# Mutating a nanobody against a CSD domain-containing protein

The target was a CSD domain-containing protein: MAPRQVGIVKSFNDEKGFGLITPAGGGADLFVHFRNIQASGFKSLKEGQQVTFVAVQGQKGMQANEVITEE

The starting nanobody, numbered sequentially along its chain: QVQLVESGGGLVQAGGSLRLSCAASGSTSSISAMGWYRQAPGKQRDFLAVIVKGGATDYADSVKGRFTISRDNAKNTAYLQMNSLKVEDTAVYYCAARLLTDRRGLYWGQGTQVTVSS

Modelled complex:
Amino acid sequence: MAPRQVGIVKSFNDEKGFGLITPAGGGADLFVHFRNIQASGFKSLKEGQQVTFVAVQGQKGMQANEVITEE
Amino acid sequence: QVQLVESGGGLVQAGGSLRLSCAASGSTSSISAMGWYRQAPGKQRDFLAVIVKGGATDYADSVKGRFTISRDNAKNTAYLQMNSLKVEDTAVYYCAARLLTDRRGLYWGQGTQVTVSS
């Protein structure tokens, strides 16, 4: 069971549908794909936005799943 | 600003297929994503599918495997291929777009009626 973490959106490319989240507790940035944002509709994130997420190990590094925006 | 015009709606028998088109005009270079919603009478407008400019897609669970969204960037047009249609798919289908220059909301088309008969 992976714990839910807090992070800040470092970047998000609306045209490609992915970005990076910097975890508040430290460590490497995590990749986020817009499909993994828990929202309805046109999913996107803004730089500086606070989120919570579950970290999962991917082949190219850590990925943020189950991303929920806090503000 | 952008304008979105849907086409391709109509009457179809259950089990059939329809393809919807949404043509965008105006300041189309700022469109970062296009997608489809639907609204049946007395219900909220429901998300169906989205495609970003780079080609990535997402779907509502209720339509995965039956609906396919695609996009022709040169024509600024999004398509919704709807297969295996059911009576509960009867609704007004709306095209929507998100712009890079205004992320606060979506731009909407006028809607096109899809009616699925048994």

Every structure and binding outcome here is a computed prediction, with no measurement behind it.

## 1. Gly35Gln/Arg98Asn/Arg103Glu

For the nanobody mutant Gly35Gln/Arg98Asn/Arg103Glu, predicted binding showed a large loss against the starting design, the first baseline. No reliable pose emerged. In the binder's CDR3 loop, Arg98 had rested on target Phe42, while Arg103 had formed a salt bridge with target Asp14 and hydrogen bonds with target Ser44 and the Leu45 backbone. Glutamate would plausibly repel that aspartate, though any of the mutations could have contributed.

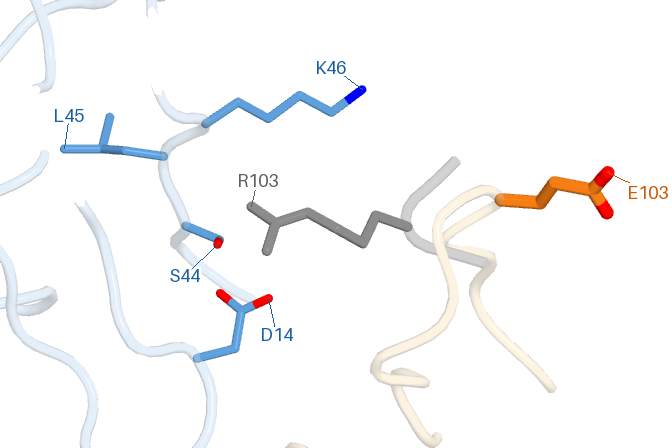
Arg103Glu laid onto the baseline pose near target Asp14, Ser44 and Leu45, with the old side chain gray, the new one orange and target residues blue. Each close-up shows one of several predicted models, with close polar atoms joined by dashes; the discussion ignores those that don't recur across predictions.

## 2. Ser32Arg/Gly54Ala/Leu100Phe

Following Ser32Arg/Gly54Ala/Leu100Phe, the modelled complex was less stable, so the baseline stayed. Binder Arg32 added a salt bridge to target Glu15, and Ala54 reached target Lys16. However, Phe100 lost the leucine's contact with target Glu15, and binder Arg103 gave up its bonds to target Asp14 and Ser44. The losses apparently outweighed the gains.

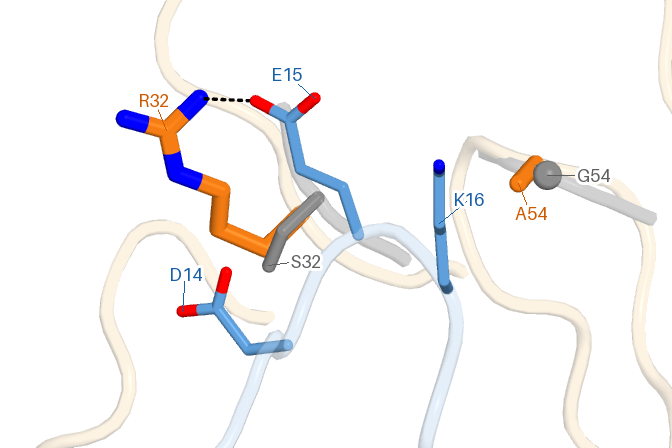
Ser32Arg and Gly54Ala beside target Asp14, Glu15 and Lys16.

## 3. Ser32Arg/Val52Leu/Arg103Lys

Ser32Arg/Val52Leu/Arg103Lys left the binder's predicted hold far looser than the baseline's, and its placement uncertain. Binder Ser32 and Arg103 had both met target Asp14, while Val52 in CDR2 had touched target Glu15, Lys16 and Phe34. Without a dependable pose, the contacts could not single out a cause.

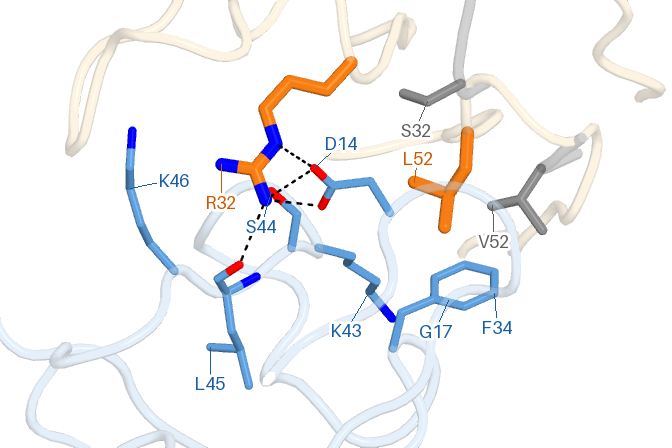
Val52Leu and Ser32Arg with target Asp14, Phe34 and Lys43.

## 4. Ser32Tyr/Val52Tyr/Asp58Gln

Computed against the baseline, Ser32Tyr/Val52Tyr/Asp58Gln came out strongly negative for binding, with no convincing docked arrangement. Binder Asp58 had formed a salt bridge with target Lys43, which neutral glutamine cannot reproduce. The tyrosines may also have crowded spots where smaller side chains had met target Asp14 and Phe34.

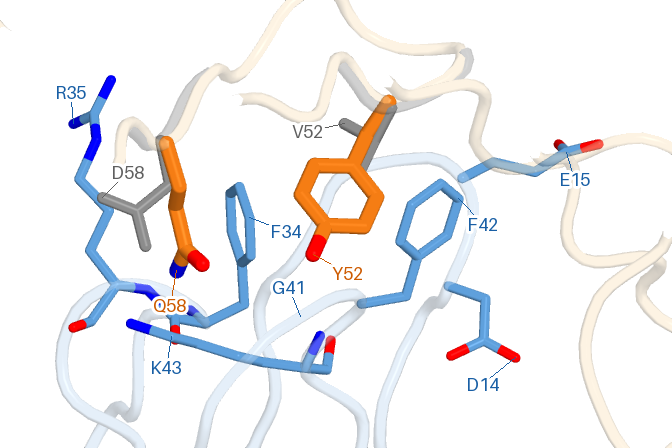
Val52Tyr and Asp58Gln laid onto the baseline pose, near target Glu15, Phe34, Arg35 and Lys43.

## 5. Gly35Ile/Ala96Tyr/Arg103Asn

With Gly35Ile/Ala96Tyr/Arg103Asn, predicted binding deteriorated sharply, and the nanobody could not be placed reliably. Binder Ala96 had sat against target Phe42, with Gly35 just grazing it. Enlarging both may have filled the space that ring needed, while asparagine removed the positive charge facing target Asp14.

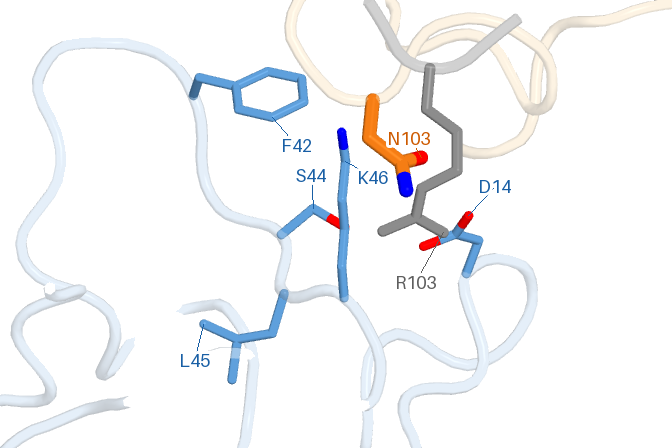
Arg103Asn with target Asp14, Phe42 and Ser44.

## 6. Gly54Ala/Arg103Lys

Once Gly54Ala/Arg103Lys went in, the mutant was predicted to outperform the baseline, and it took over that role. Binder Ala54 kept the backbone hydrogen bond to target Glu15 and added packing against target Lys16. Lys103 made no steady contact, giving up the arginine's bonds. The added methyl group offered a plausible reason for the gain, but neither mutation was tested alone.

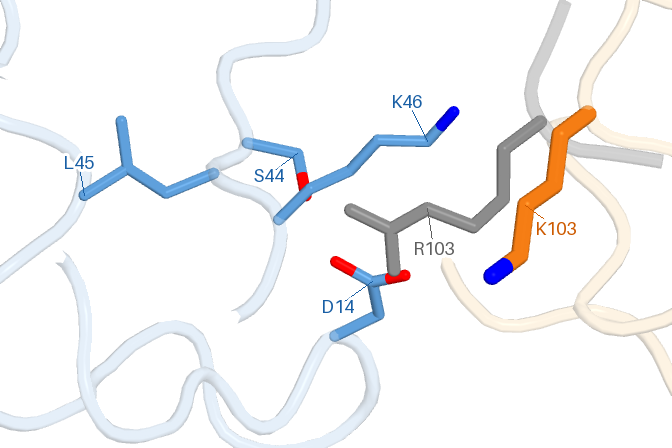
Arg103Lys with target Asp14, Ser44, Leu45 and Lys46.

## 7. Ser32Arg/Met34Ile

For Ser32Arg/Met34Ile, the predicted result was a large loss of binding relative to the new baseline, with no trustworthy pose. Both positions lie in CDR1, where Ser32 had touched target Asp14 and Met34 had only brushed target Phe42. These modest contacts did not explain so large a drop.

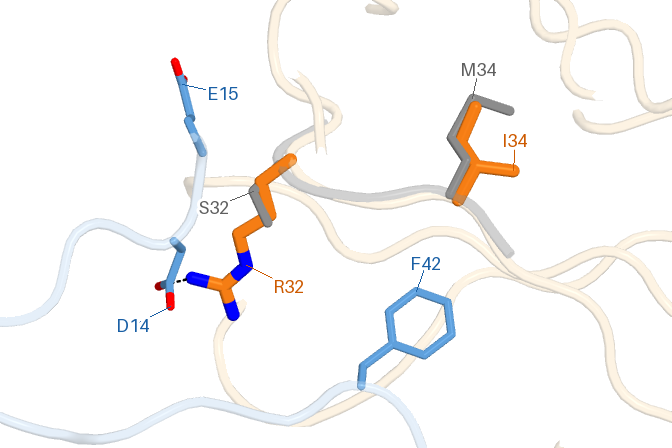
Ser32Arg and Met34Ile with target Asp14, Glu15 and Phe42.

## 8. Met34Ile/Val52Leu/Arg98Gln

After Met34Ile/Val52Leu/Arg98Gln, the complex was computed to be less stable than the baseline's. Binder Gln98 still lay against target Phe42, but lacked the arginine's hydrogen bond to that residue's backbone and its contact with target Asp14. Ile34 remained marginal to the interface. In CDR2, Leu52 did not touch target Lys16, Val50 left target Phe34, and Lys53 lost its backbone hydrogen bond to target Glu15. This thinning of contacts probably accounted for the decline.

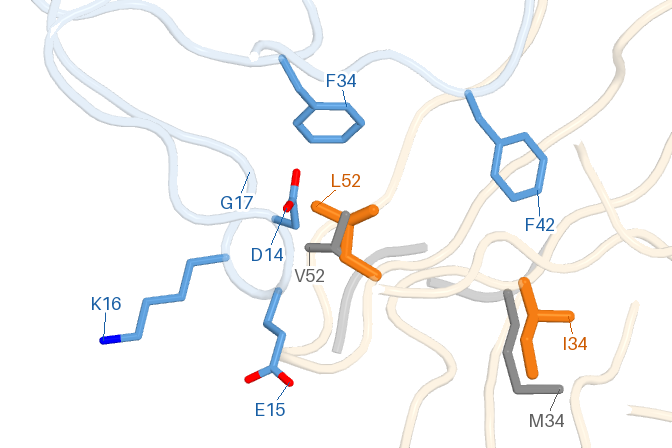
Val52Leu and Met34Ile with target Glu15, Lys16, Phe34 and Phe42.

## 9. Ala54Leu/Arg98Lys/Leu106Val

Ala54Leu/Arg98Lys/Leu106Val made the modelled grip much looser. Binder Leu54 added packing against target Glu15, and Lys98 and Val106 both still reached target Phe42. Yet the hydrogen bond from position 98 disappeared, binder Tyr37 lost touch with Phe42, and binder Lys53 lost its backbone bond to Glu15. A poorer enclosure for the target's ring may have been part of the cost.

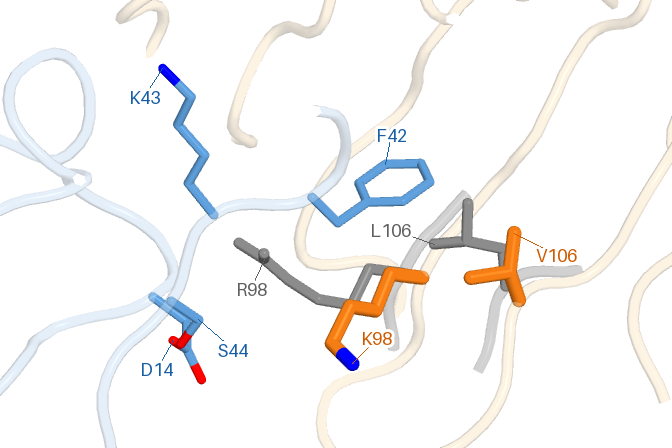
Arg98Lys and Leu106Val with target Asp14, Phe42 and Lys43.

## 10. Ser32Arg/Val52Leu/Arg98Gln

The computed outcome of Ser32Arg/Val52Leu/Arg98Gln was positive for binding, and this mutant became the baseline. Binder Arg32 hydrogen-bonded to the backbones of target Asp14 and Lys43, its long side chain spanning two loops. Leu52 rested on target Phe34 and Gln98 on target Phe42, although binder Lys53 lost its backbone bond to target Glu15.

Mutant 8 had differed only in carrying Met34Ile instead of Ser32Arg, which pointed to the arginine's bridge as the benefit. Since Ser32Arg had also appeared in three losing mutants, its value seemed to depend on its surroundings. Perhaps replacing Arg98 freed room or eased charge repulsion near target Asp14.

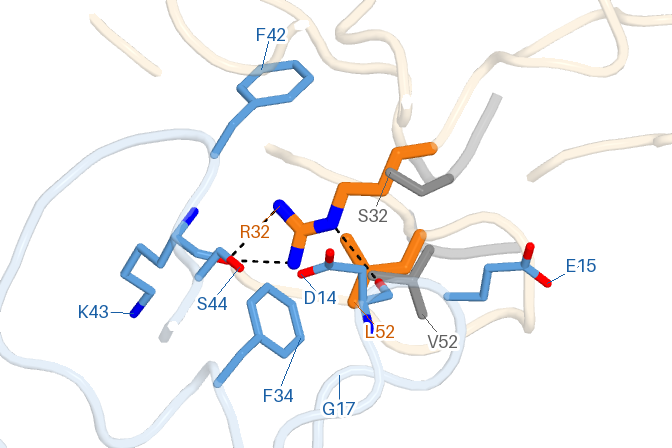
Val52Leu and Ser32Arg with target Asp14, Phe34, Phe42 and Lys43.

## 11. Arg32Asp/Ala33Leu/Leu52Asp

Under Arg32Asp/Ala33Leu/Leu52Asp, expected binding deteriorated badly, leaving no credible pose. Aspartate at binder position 32 could not donate the arginine's hydrogen bonds and would have faced acidic target Asp14. Asp52 put a charge where leucine had covered target Phe34, and Leu33 may have crowded target Phe42.

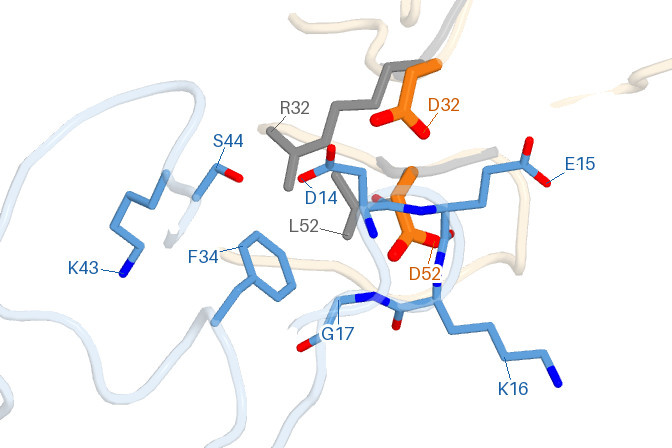
Arg32Asp and Leu52Asp laid onto the baseline pose, near target Asp14, Glu15, Phe34 and Lys43.

## 12. Arg32Phe/Ala56Val/Asp58Glu

With Arg32Phe/Ala56Val/Asp58Glu in place, the baseline remained by far the better predicted binder. The mutant's position on the target was unresolved. Phenylalanine had no way to replace the hydrogen bonds of binder Arg32. Val56 and Glu58 preserved the character of their predecessors, but their extra size may have fitted poorly against target Phe34.

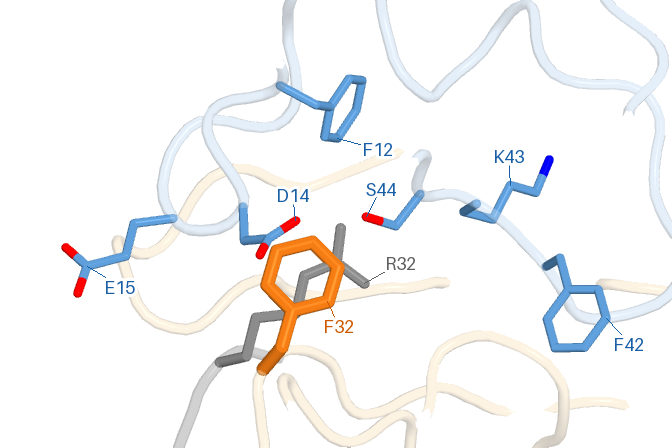
Arg32Phe with target Phe12, Asp14, Phe42 and Lys43.

## 13. Ala33Tyr/Ala56Pro/Leu100Phe

Binding modelled for Ala33Tyr/Ala56Pro/Leu100Phe showed a heavy loss, and no pose could be trusted. The binder's small Ala33 and Ala56 had fitted against target Phe42 and Phe34, respectively. Tyrosine may have been too bulky, and proline may have distorted CDR2. Any effect of Phe100, where leucine had met target Glu15, could not be separated from theirs.

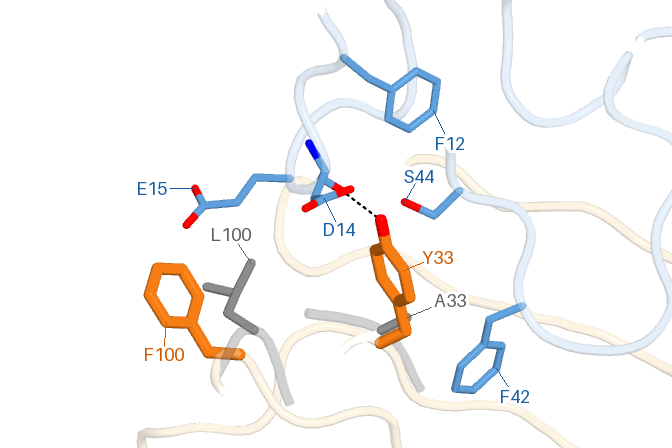
Ala33Tyr and Leu100Phe with target Asp14, Glu15 and Phe42.

## 14. Gly35Gln/Leu100Val/Leu106Asn

Following Gly35Gln/Leu100Val/Leu106Asn, the predicted complex was far less stable and its geometry uncertain. Binder Leu106 had offered target Phe42 a hydrophobic surface that polar asparagine would mimic poorly. Gln35 added bulk near the same ring, and Val100 had less reach toward target Glu15.

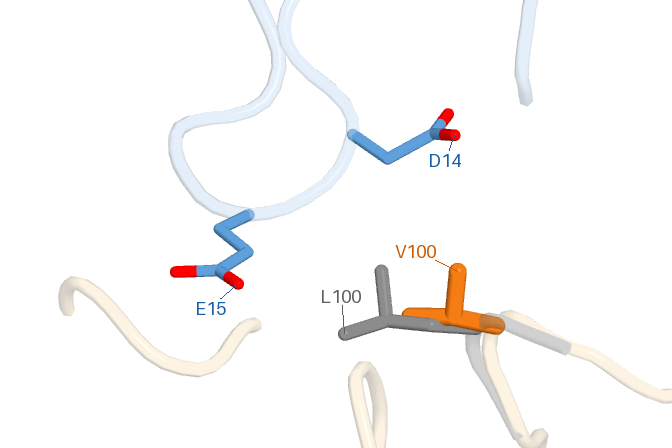
Leu100Val laid onto the baseline pose, beside target Asp14 and Glu15.

## 15. Arg32His/Gly35Leu/Asp58Glu

Arg32His/Gly35Leu/Asp58Glu left the computed hold much looser, without a well-defined pose. Histidine was probably too short to link the backbones of target Asp14 and Lys43. Binder Leu35 again put a side chain near target Phe42, while Glu58 lengthened the partner of target Lys43 and may have misaligned their salt bridge.

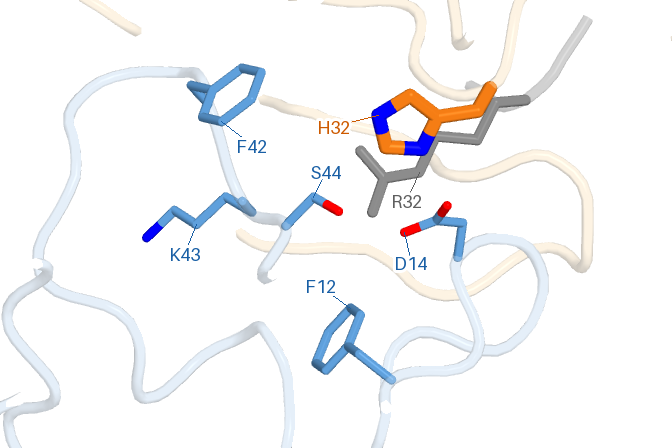
Arg32His with target Asp14, Phe42 and Lys43.

## 16. Met34Ile/Leu100Phe/Gly105Arg

Computed against the baseline, Met34Ile/Leu100Phe/Gly105Arg was positive for binding and was carried forward. Binder Phe100 lay across target Asp14 and Glu15, where leucine had reached only Glu15. Binder Ala54 gained packing against that glutamate, while Lys53 lost its salt bridge to it.

Ile34 merely skimmed target Phe42 and Arg105 made no lasting contact, so the broader ring was the most visible explanation, though indirect effects remained possible. In mutant 2, the same phenylalanine had found no steady partner, again suggesting that context mattered.

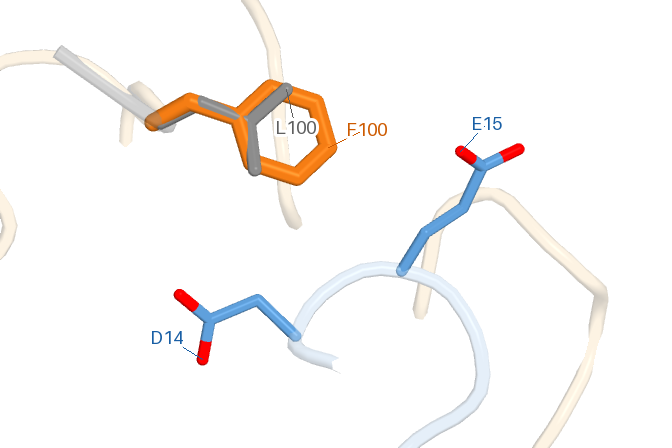
Leu100Phe beside target Asp14 and Glu15.

## 17. Arg32Pro/Gly35Pro

With Arg32Pro/Gly35Pro, predicted binding deteriorated greatly from the new baseline. The nanobody adopted a different pose, with Pro32 against target Gln50 and Pro35 against target Val6. Losing the arginine's hydrogen bonds while constraining the CDR1 backbone probably made the earlier fit unfavorable.

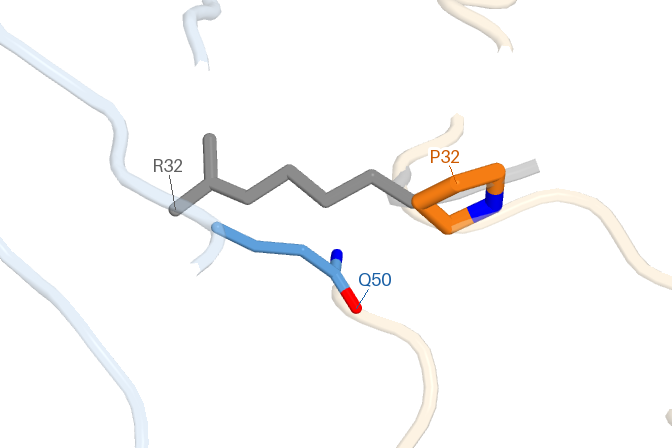
Arg32Pro near target Gln50, with the old binder laid onto the new pose.

## 18. Arg32Glu/Val50Met/Ala54Asp

When Arg32Glu/Val50Met/Ala54Asp went in, the baseline stayed much the better predicted binder, and the mutant found no dependable placement. The new acidic side chains would have approached target Asp14 and Glu15, inviting repulsion. Methionine may also have disturbed the fit of binder position 50 against target Phe34 and Phe42.

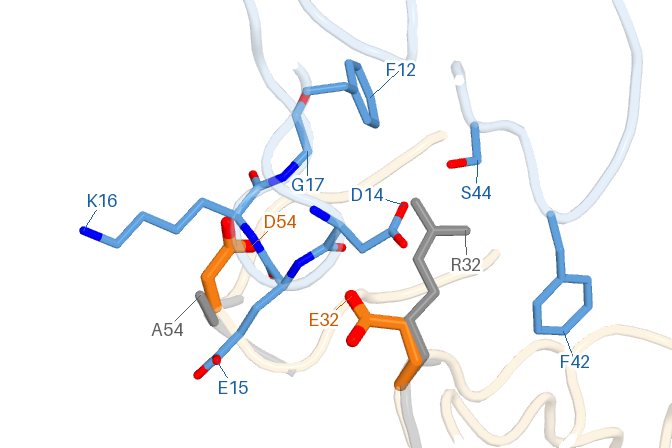
Arg32Glu and Ala54Asp laid onto the baseline pose, near target Asp14, Glu15 and Lys16.

## What this target wants from a binder

The best design was mutant 16, predicted to bind far better than the start. It carried Ser32Arg/Met34Ile/Val52Leu/Gly54Ala/Arg98Gln/Leu100Phe/Arg103Lys/Gly105Arg.

Its sequence: QVQLVESGGGLVQAGGSLRLSCAASGSTSSIRAIGWYRQAPGKQRDFLAVILKAGATDYADSVKGRFTISRDNAKNTAYLQMNSLKVEDTAVYYCAAQLFTDKRRLYWGQGTQVTVSS

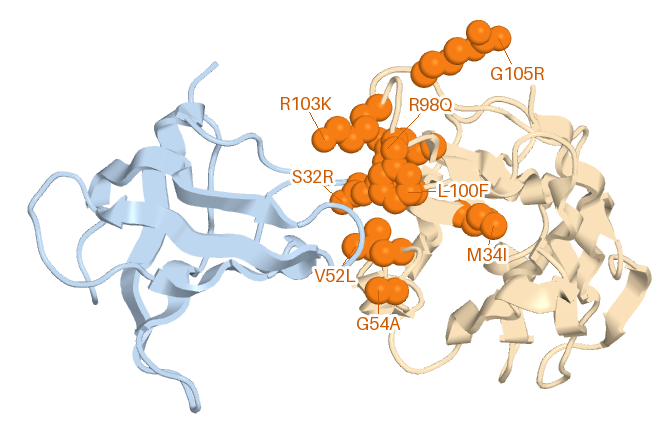
The whole final complex, with the target pale blue, the binder pale orange and side chains that differ from the start as orange spheres.

The predictions favored a snug, largely hydrophobic fit around two target rings. Target Phe42 was surrounded by binder Ala33, Tyr37, Val50, Ala96, Gln98 and Leu106, with framework Phe47 on neighboring target Gly41. Target Phe34 met binder Val50, Leu52, Ala56 and Asp58. That aspartate also paired with target Lys43, while the backbone of binder Thr57 bonded to target Arg35.

At the target's acidic Asp14 and Glu15, the favored binder combined a hydrogen-bonding arginine at 32, accompanied by Leu52 and Gln98, with lysine at 53, a small alanine at 54 and an aromatic ring at 100. Binder Lys103, disengaged when first introduced, formed a salt bridge with target Asp14 and a hydrogen bond with target Ser44 in the final model.

Because mutations always came in groups, the warnings for individual positions are inferences. The predictions favored keeping binder positions 33, 35, 56 and 96 small and retaining Asp58 and Leu106. They went against prolines in the contact loops, and against acidic side chains at 32, 52, 54 or 103, near the target's own negative charges.